# Side-chain substitutions in a minibinder against a DUF2493 protein

The target is a DUF2493 domain-containing protein from Pseudomonadota.

Target sequence: MKIIVCGSRDYAQQGYLESWLDRFHSVTPVSLLIYGGATGADRLAATWATKNDIPTALYPAQWKSYGLAAGPIRNAQMLLERPDRVIAFPGGKGTANMIKQAKRAGFQVIKV

Starting binder sequence: MKLSKKEIIERKAEILKKMLKEGKIPKDNEFLQKIVKESPKIMVALMDVLKPEKYSEKRKKWLKENQKEYYQIIKVFEEVEKKYKKLQ

The two are predicted to dock like this:
């Protein structure tokens, strides 16, 4: 399955994140990690994907091009990959926007 | 006749496809061309997040000045919402 991982930029619970991703991966193998390249949850998920030889797709926010819209536009770019699940770790406004965009566009969201 | 949230989203998606067909989506904006063609519901969701609740008029002014095509889509979606909210 293809997954998006999101969460706060200061999310630091690596063991907890990896145990959740290991559980998902064992039930339905992850074929692609789609992520925004931020610190915190994004970086930890990318490290996990590397450990498991899982391909990644990086979508950085383009602040110079889109200013205040950069985050939400990046979220839409990630959803165009058509993930099977969005896995949301604890986070702030950026994570809330990702969840809202995913649900309204008809994608499954799992909050951990 | 009462329209659900799902039906309003579908109407917005149909309008986006019509705008694409009529050449109202700038061809040099590859992202908008792709998202409206392949997944118009993702664009509907993006527009909902681009409208911050507290300062929506300031946000719309900023988009009008800096991201004209997104502003135009927001205005069209507002007219859809006004039309179908009055039917409820």
């Amino acid at each position: 399955m293809k997954i998006i991982v999101c969460g706060s930029r200061d999310y630091a619970q690596q063991g907890y994140l990896e145990s959740w991703l290991d559980r998902f991966h064992s039930v339905t193998p992850v074929s692609l990690l789609i992520y925004g390249g931020a610190t915190g949850a994004d970086r930890l998920a990318a490290t996990w994907a590397t450990k498991n030889d899982i391909p990644t797709a990086l979508y950085p926010a383009q602040w110079k091009s889109y200013g205040l819209a950069a985050g939400p536009i990046r979220n839409a770019q990630m959803l165009l990959e058509r993930p099977d699940r969005v896995i949301a770790f604890p986070g702030g406004k950026g994570t809330a926007n990702m969840i809202k965009q995913a649900k309204r566009a008809g994608f499954q969201v799992i909050k951990v | 006749m009462k329209l659900s949230k799902k039906e309003i989203i579908e109407r917005k998606a149909e309008i986006l496809k019509k705008m694409l067909k009529e050449g109202k989506i700038p061809k040099d904006n590859e992202f908008l061309q792709k998202i409206v063609k392949e997944s118009p519901k993702i664009m509907v969701a993006l527009m909902d997040v681009l409208k911050p609740e507290k300062y929506s008029e300031k946000r719309k002014k900023w988009l009008k000045e800096n991201q004209k095509e997104y502003y135009q889509i927001i205005k069209v979606f507002e007219e859809v919402e006004k039309k179908y909210k009055k039917l409820q």

All structures and binding effects here are computed rather than measured, and they may be mistaken.

## Facing the target helix from Pro72 to Leu80

Is p.Leu46Met a substitution I'd regret ordering? Not really; predicted binding is about unchanged. Leu46, in the binder's helix 3, rests against target Pro72, Ile73 and Ala76. Methionine reaches the same residues, and binder Ala45 picks up target Ala105. A flexible hydrophobic side chain of similar size apparently serves as well, and the starting design stays the best so far.

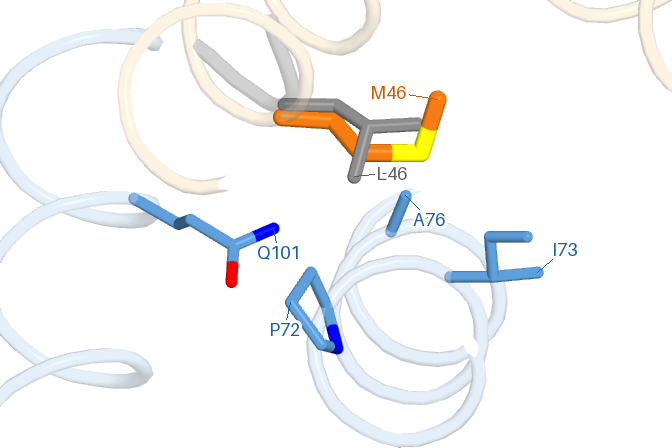
The p.Leu46Met substitution beside target Pro72, Ile73, Ala76 and Gln101, with the old side chain gray, the new one orange and target residues blue. Each close-up shows one of several predicted models, with close polar atoms joined by dashes; some don't hold up in repeat predictions, and the text doesn't count them.

Does p.Ile35Arg make a better binder than the best design so far? No, it is predicted to be far poorer. Ile35, in the binder's helix 2, leans on target Leu80. With arginine, no reliable bound arrangement emerges. A long, charged side chain is probably a poor partner for that leucine.

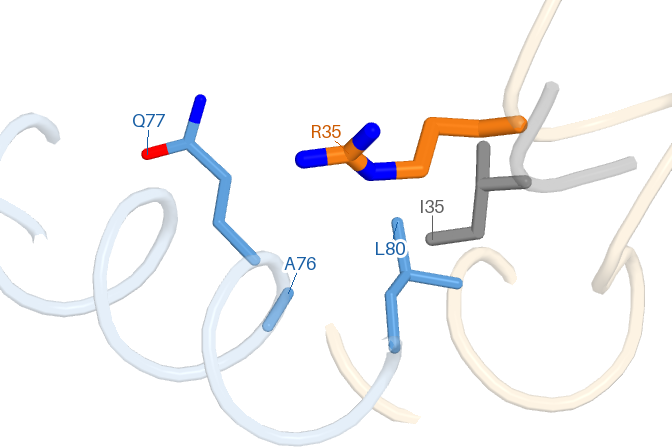
The p.Ile35Arg substitution with target Ala76, Gln77 and Leu80.

True or false: p.Leu46Pro would boost affinity. False; predicted affinity falls sharply. Proline gives up target Pro72, Ile73 and Ala76 and meets Gln101 instead. Other contacts rearrange too, with binder Phe31 leaving target Leu80. Proline lacks a backbone amide hydrogen, so it probably distorts helix 3 besides covering less of the hydrophobic patch.

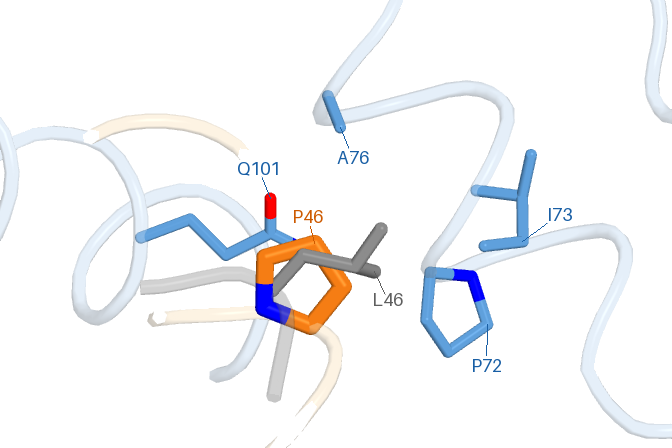
The p.Leu46Pro substitution with target Pro72, Ile73, Ala76 and Gln101.

## Along the binder's helices 2 and 3

With p.Ala45Lys, is binding tightened or loosened? Greatly loosened, by the look of the prediction. Ala45, in the binder's helix 3, sits against target Gln101 and Arg104, whereas the lysine variant has no convincing placement on the target. There may be room for little more than a methyl group, and lysine also brings positive charge toward Arg104.

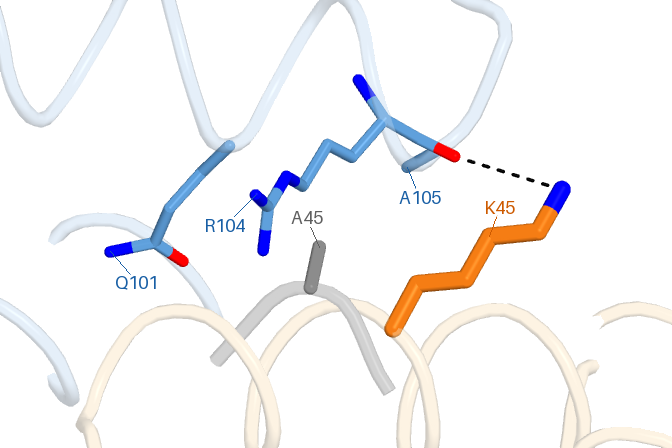
The p.Ala45Lys substitution with target Gln101, Arg104 and Ala105.

Would I regret ordering p.Ile42Phe? Probably; predicted binding gets much worse. Ile42, in the binder's helix 3, nestles among target Ala76, Leu79, Leu80 and Phe107. With phenylalanine, the way the proteins meet becomes uncertain. The ring suits the pocket's nonpolar character but is likely too big for it.

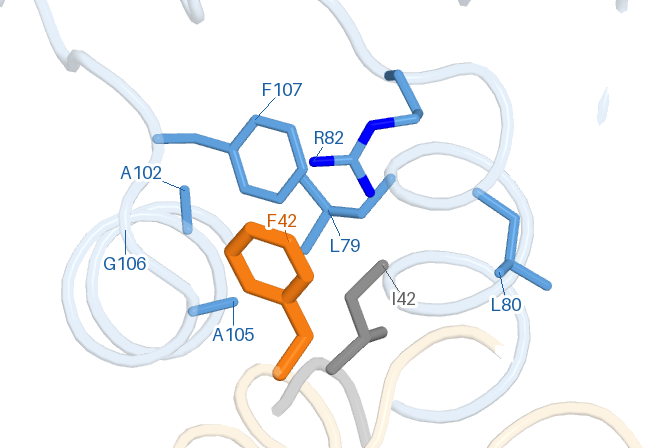
The p.Ile42Phe variant laid onto the earlier design's pose, near target Leu79, Leu80, Arg82, Ala105 and Phe107.

Is the p.Val49Met version a better binder than the best design so far? No, they are predicted to be on par. At this helix 3 position, valine and methionine both touch target Pro72, Asn97, Lys100 and Gln101. Binder Lys41 gains target Ala105, while binder Tyr70 loses target Ile73. The site seems to accept a longer nonpolar side chain without rewarding it, so valine stays.

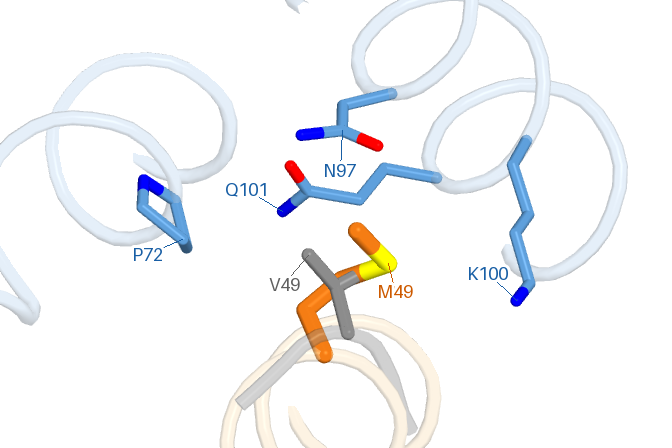
The p.Val49Met substitution with target Pro72, Asn97, Lys100 and Gln101.

True or false: p.Leu46Glu would raise affinity. False; computed affinity drops steeply. Leucine's fit against target Pro72, Ile73 and Ala76 gives way to a complex that cannot be modelled with confidence. Those nonpolar side chains offer nothing to a carboxylate, which would probably have to shed water to sit there.

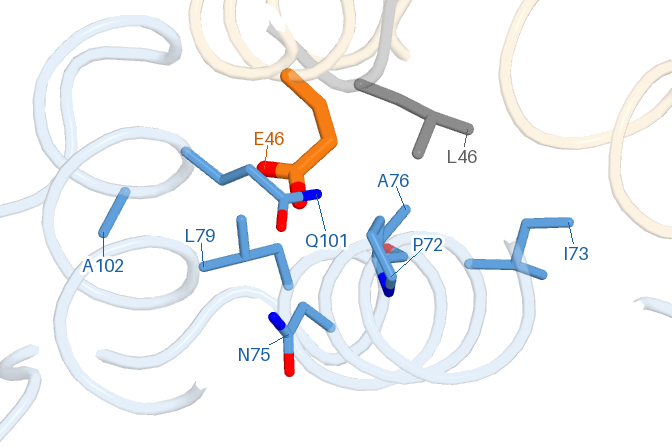
The p.Leu46Glu variant laid onto the earlier design's pose, near target Pro72, Ile73, Ala76, Leu79 and Gln101.

Does p.Ile42Met tighten or loosen binding? It loosens it, according to the prediction. Methionine keeps target Leu79, Leu80 and Phe107 but trades Ala76 for Ala105. Binder Leu46 also loses target Ala76, and binder Ser39 loses its hydrogen bond to target Arg82. New contacts, including a salt bridge from binder Asp48 to target Lys100, do not compensate. As with phenylalanine, the side chain may reach too far for the pocket.

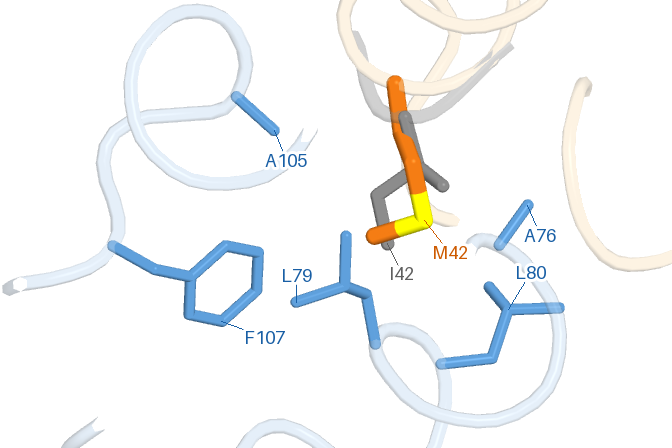
The p.Ile42Met substitution with target Ala76, Leu79, Leu80, Ala105 and Phe107.

Is p.Ile35Lys an order I'd come to regret? Probably; binding is expected to be much weaker. Isoleucine's contact with target Leu80 is replaced by no dependable binding geometry at all. Lysine and arginine fare alike, suggesting that this position needs hydrophobic bulk and tolerates long, positive side chains poorly.

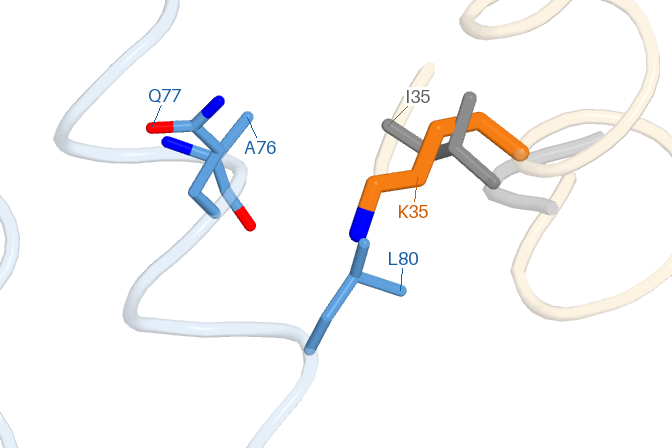
The p.Ile35Lys variant laid onto the earlier design's pose, near target Ala76, Gln77 and Leu80.

Does p.Ala45Val improve on the best design so far? No, it is modelled as a far poorer binder. Valine keeps target Gln101 but swaps Arg104 for Ala76, and the binder shifts on the target. Binder Ile42 slips off target Ala76 and Leu79, and target Arg82 pairs with binder Glu38 instead of Ser39. Since uncharged valine also fares badly, size is the likelier problem at position 45.

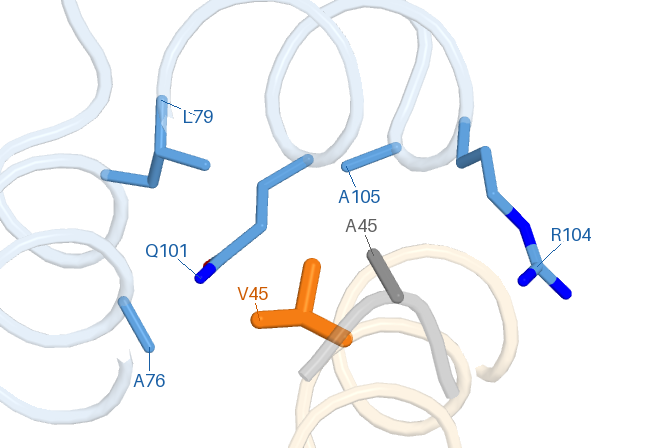
The p.Ala45Val substitution with target Ala76, Leu79, Gln101, Arg104 and Ala105.

True or false: p.Val49Asp would strengthen binding. False; predicted affinity goes down. Aspartate still touches target Pro72, Asn97 and Gln101, but it loses Lys100 and forms no salt bridge. Given that methionine is tolerated, the site appears to prefer a nonpolar surface, even with a target lysine close by.

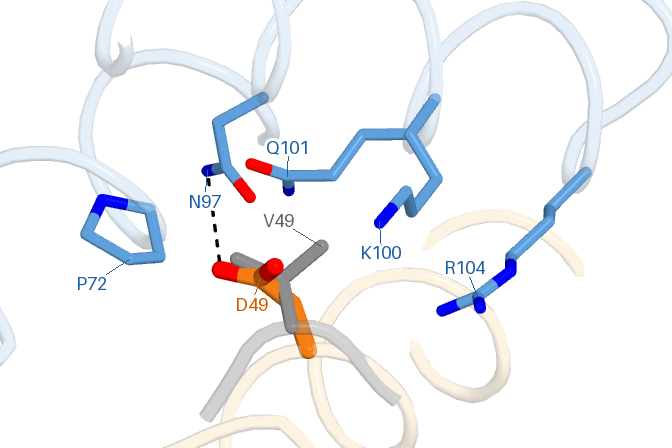
The p.Val49Asp substitution with target Pro72, Asn97, Lys100, Gln101 and Arg104.

With p.Ile42Val, is binding tightened or loosened? Greatly tightened, by the look of the prediction. Valine, one carbon smaller, keeps target Ala76, Leu79 and Phe107 while letting go of Leu80. Binder Lys34 takes up target Leu80 as Phe31 leaves it, and binder Ile9 reaches target Arg104. The gain comes even though binder Arg59 and Trp62 lose contacts and binder Lys51 approaches the like-charged target Lys100.

Taken with phenylalanine and methionine, this suggests a shallow pocket, where a compact side chain lets the binder settle better. Val42 is carried forward, and this becomes the best design so far.

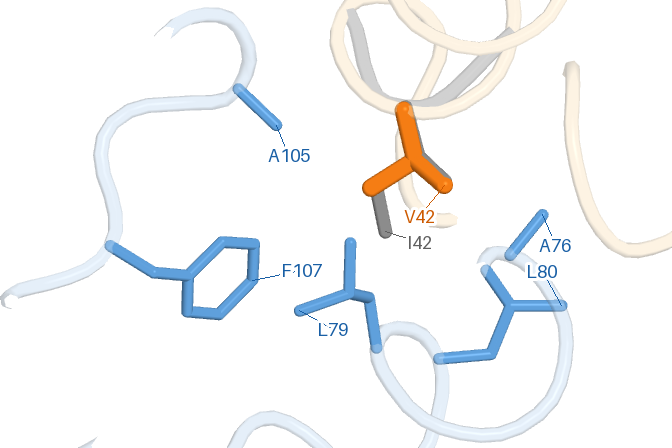
The p.Ile42Val substitution with target Ala76, Leu79, Leu80, Ala105 and Phe107.

## Helix 3 and the surrounding helices

Would I be sorry to have ordered p.Lys41Phe? Probably; predicted binding is worse than for the Val42 design. Lys41, in the binder's helix 3, only grazes target Ala105, and phenylalanine does no more. Elsewhere, binder Glu69 loses a hydrogen bond to target Tyr66. The local contacts do not explain the decline, though an exposed aromatic ring may be unfavorable.

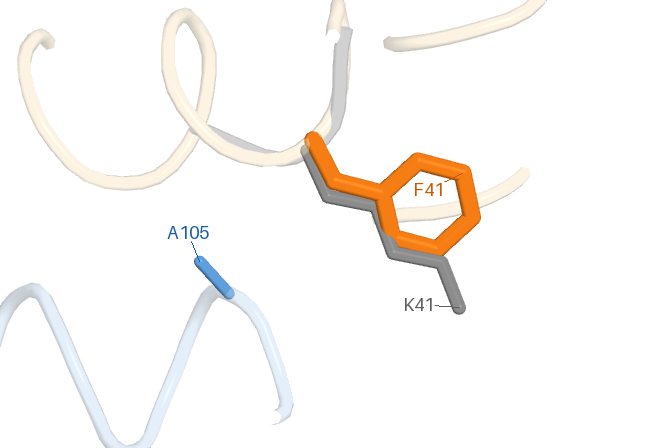
The p.Lys41Phe substitution with target Ala105.

Is the p.Leu46Ile version a better binder than the best design so far? No, the prediction makes it much poorer. Isoleucine keeps target Pro72 and Ile73 but exchanges Ala76 for Gln101, and binder Glu69's hydrogen bond to target Tyr66 disappears. Leucine and isoleucine are isomers, so shape is the likely cause. Branching next to the backbone, which leucine and methionine both lack, may suit neither the helix nor the patch.

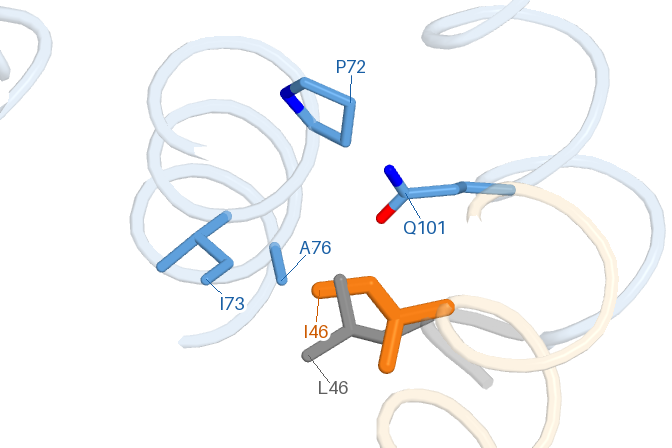
The p.Leu46Ile substitution with target Pro72, Ile73, Ala76 and Gln101.

True or false: p.Phe31Lys would boost affinity. False; predicted affinity stays about level. Phe31, in the binder's helix 2, lies against target Ile73 and Gln77. Lysine keeps Gln77, leaves Ile73, touches target Tyr66 and hydrogen-bonds to target Gln62, while binder Val42 loses target Phe107. The new contacts may offset the lost ones, and Phe31 is retained.

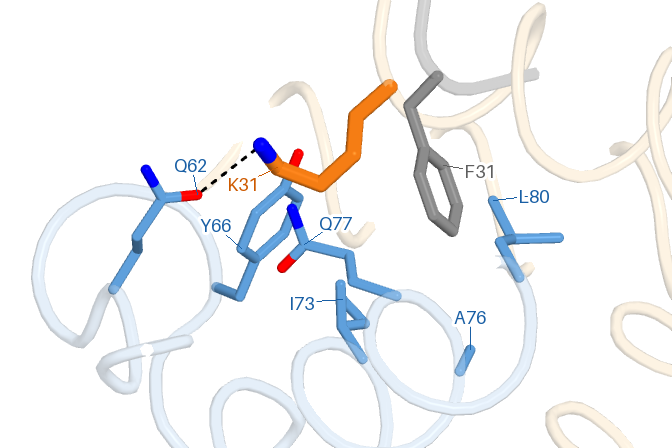
The p.Phe31Lys substitution with target Gln62, Tyr66, Ile73 and Gln77.

Does p.Phe77Met tighten or loosen binding? It tightens it, going by the prediction. Neither side chain at this position in the binder's helix 5 makes a lasting contact with the target, so the contacts do not explain the gain. Methionine may adjust the binder's internal packing. Binder Glu69 again loses its hydrogen bond to target Tyr66, which suggests that this bond is dispensable. Met77 is carried forward.

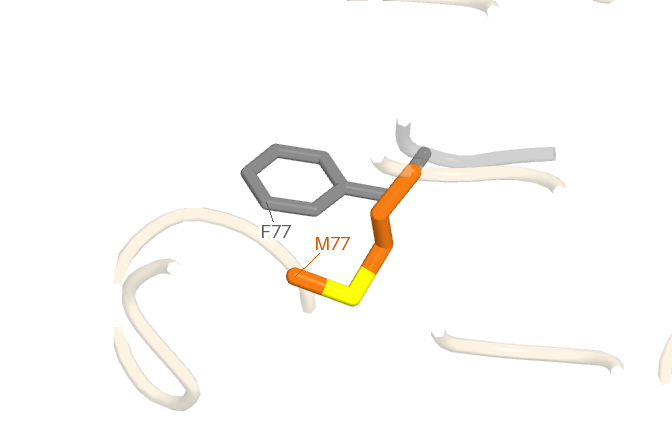
The p.Phe77Met substitution, with no target residue close enough to be drawn.

## What the target wants from a binder

The best design overall combines p.Ile42Val and p.Phe77Met. It is predicted to bind far better than the starting design, with a confidently modelled interface.

Final binder sequence: MKLSKKEIIERKAEILKKMLKEGKIPKDNEFLQKIVKESPKVMVALMDVLKPEKYSEKRKKWLKENQKEYYQIIKVMEEVEKKYKKLQ

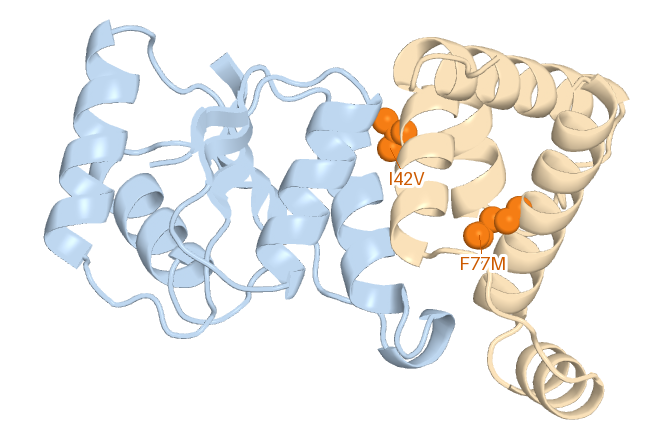
The whole final complex, with the target pale blue, the binder pale orange and the Val42 and Met77 side chains as orange spheres.

The predictions favor a closely fitted, nonpolar face on the binder's helix 3. Position 42 does best with compact valine against target Ala76, Leu79, Leu80 and Phe107. Position 45 favors alanine, close against target Gln101, Arg104 and Ala105. Position 46 takes leucine or methionine over target Pro72 and Ile73, and position 49 takes valine or methionine between target Pro72 and Lys100. From helix 2, binder Ile35 supplies a hydrophobic partner for target Leu80.

Around this core, binder Asp48 forms a salt bridge with target Arg104, and binder Glu69, Tyr70 and Ile73 gather at target Tyr66, although no trial substitutes them. Binder position 31 accepts phenylalanine or lysine, and position 77, away from the target, favors methionine over phenylalanine.

The predictions argue against positive charge at binder position 35, negative charge at 46 or 49, and phenylalanine at 41. They also disfavor proline or isoleucine at 46, long or bulky side chains at 42, and growth beyond alanine at 45. On this surface, hydrophobic side chains appear to help only when their size and shape fit.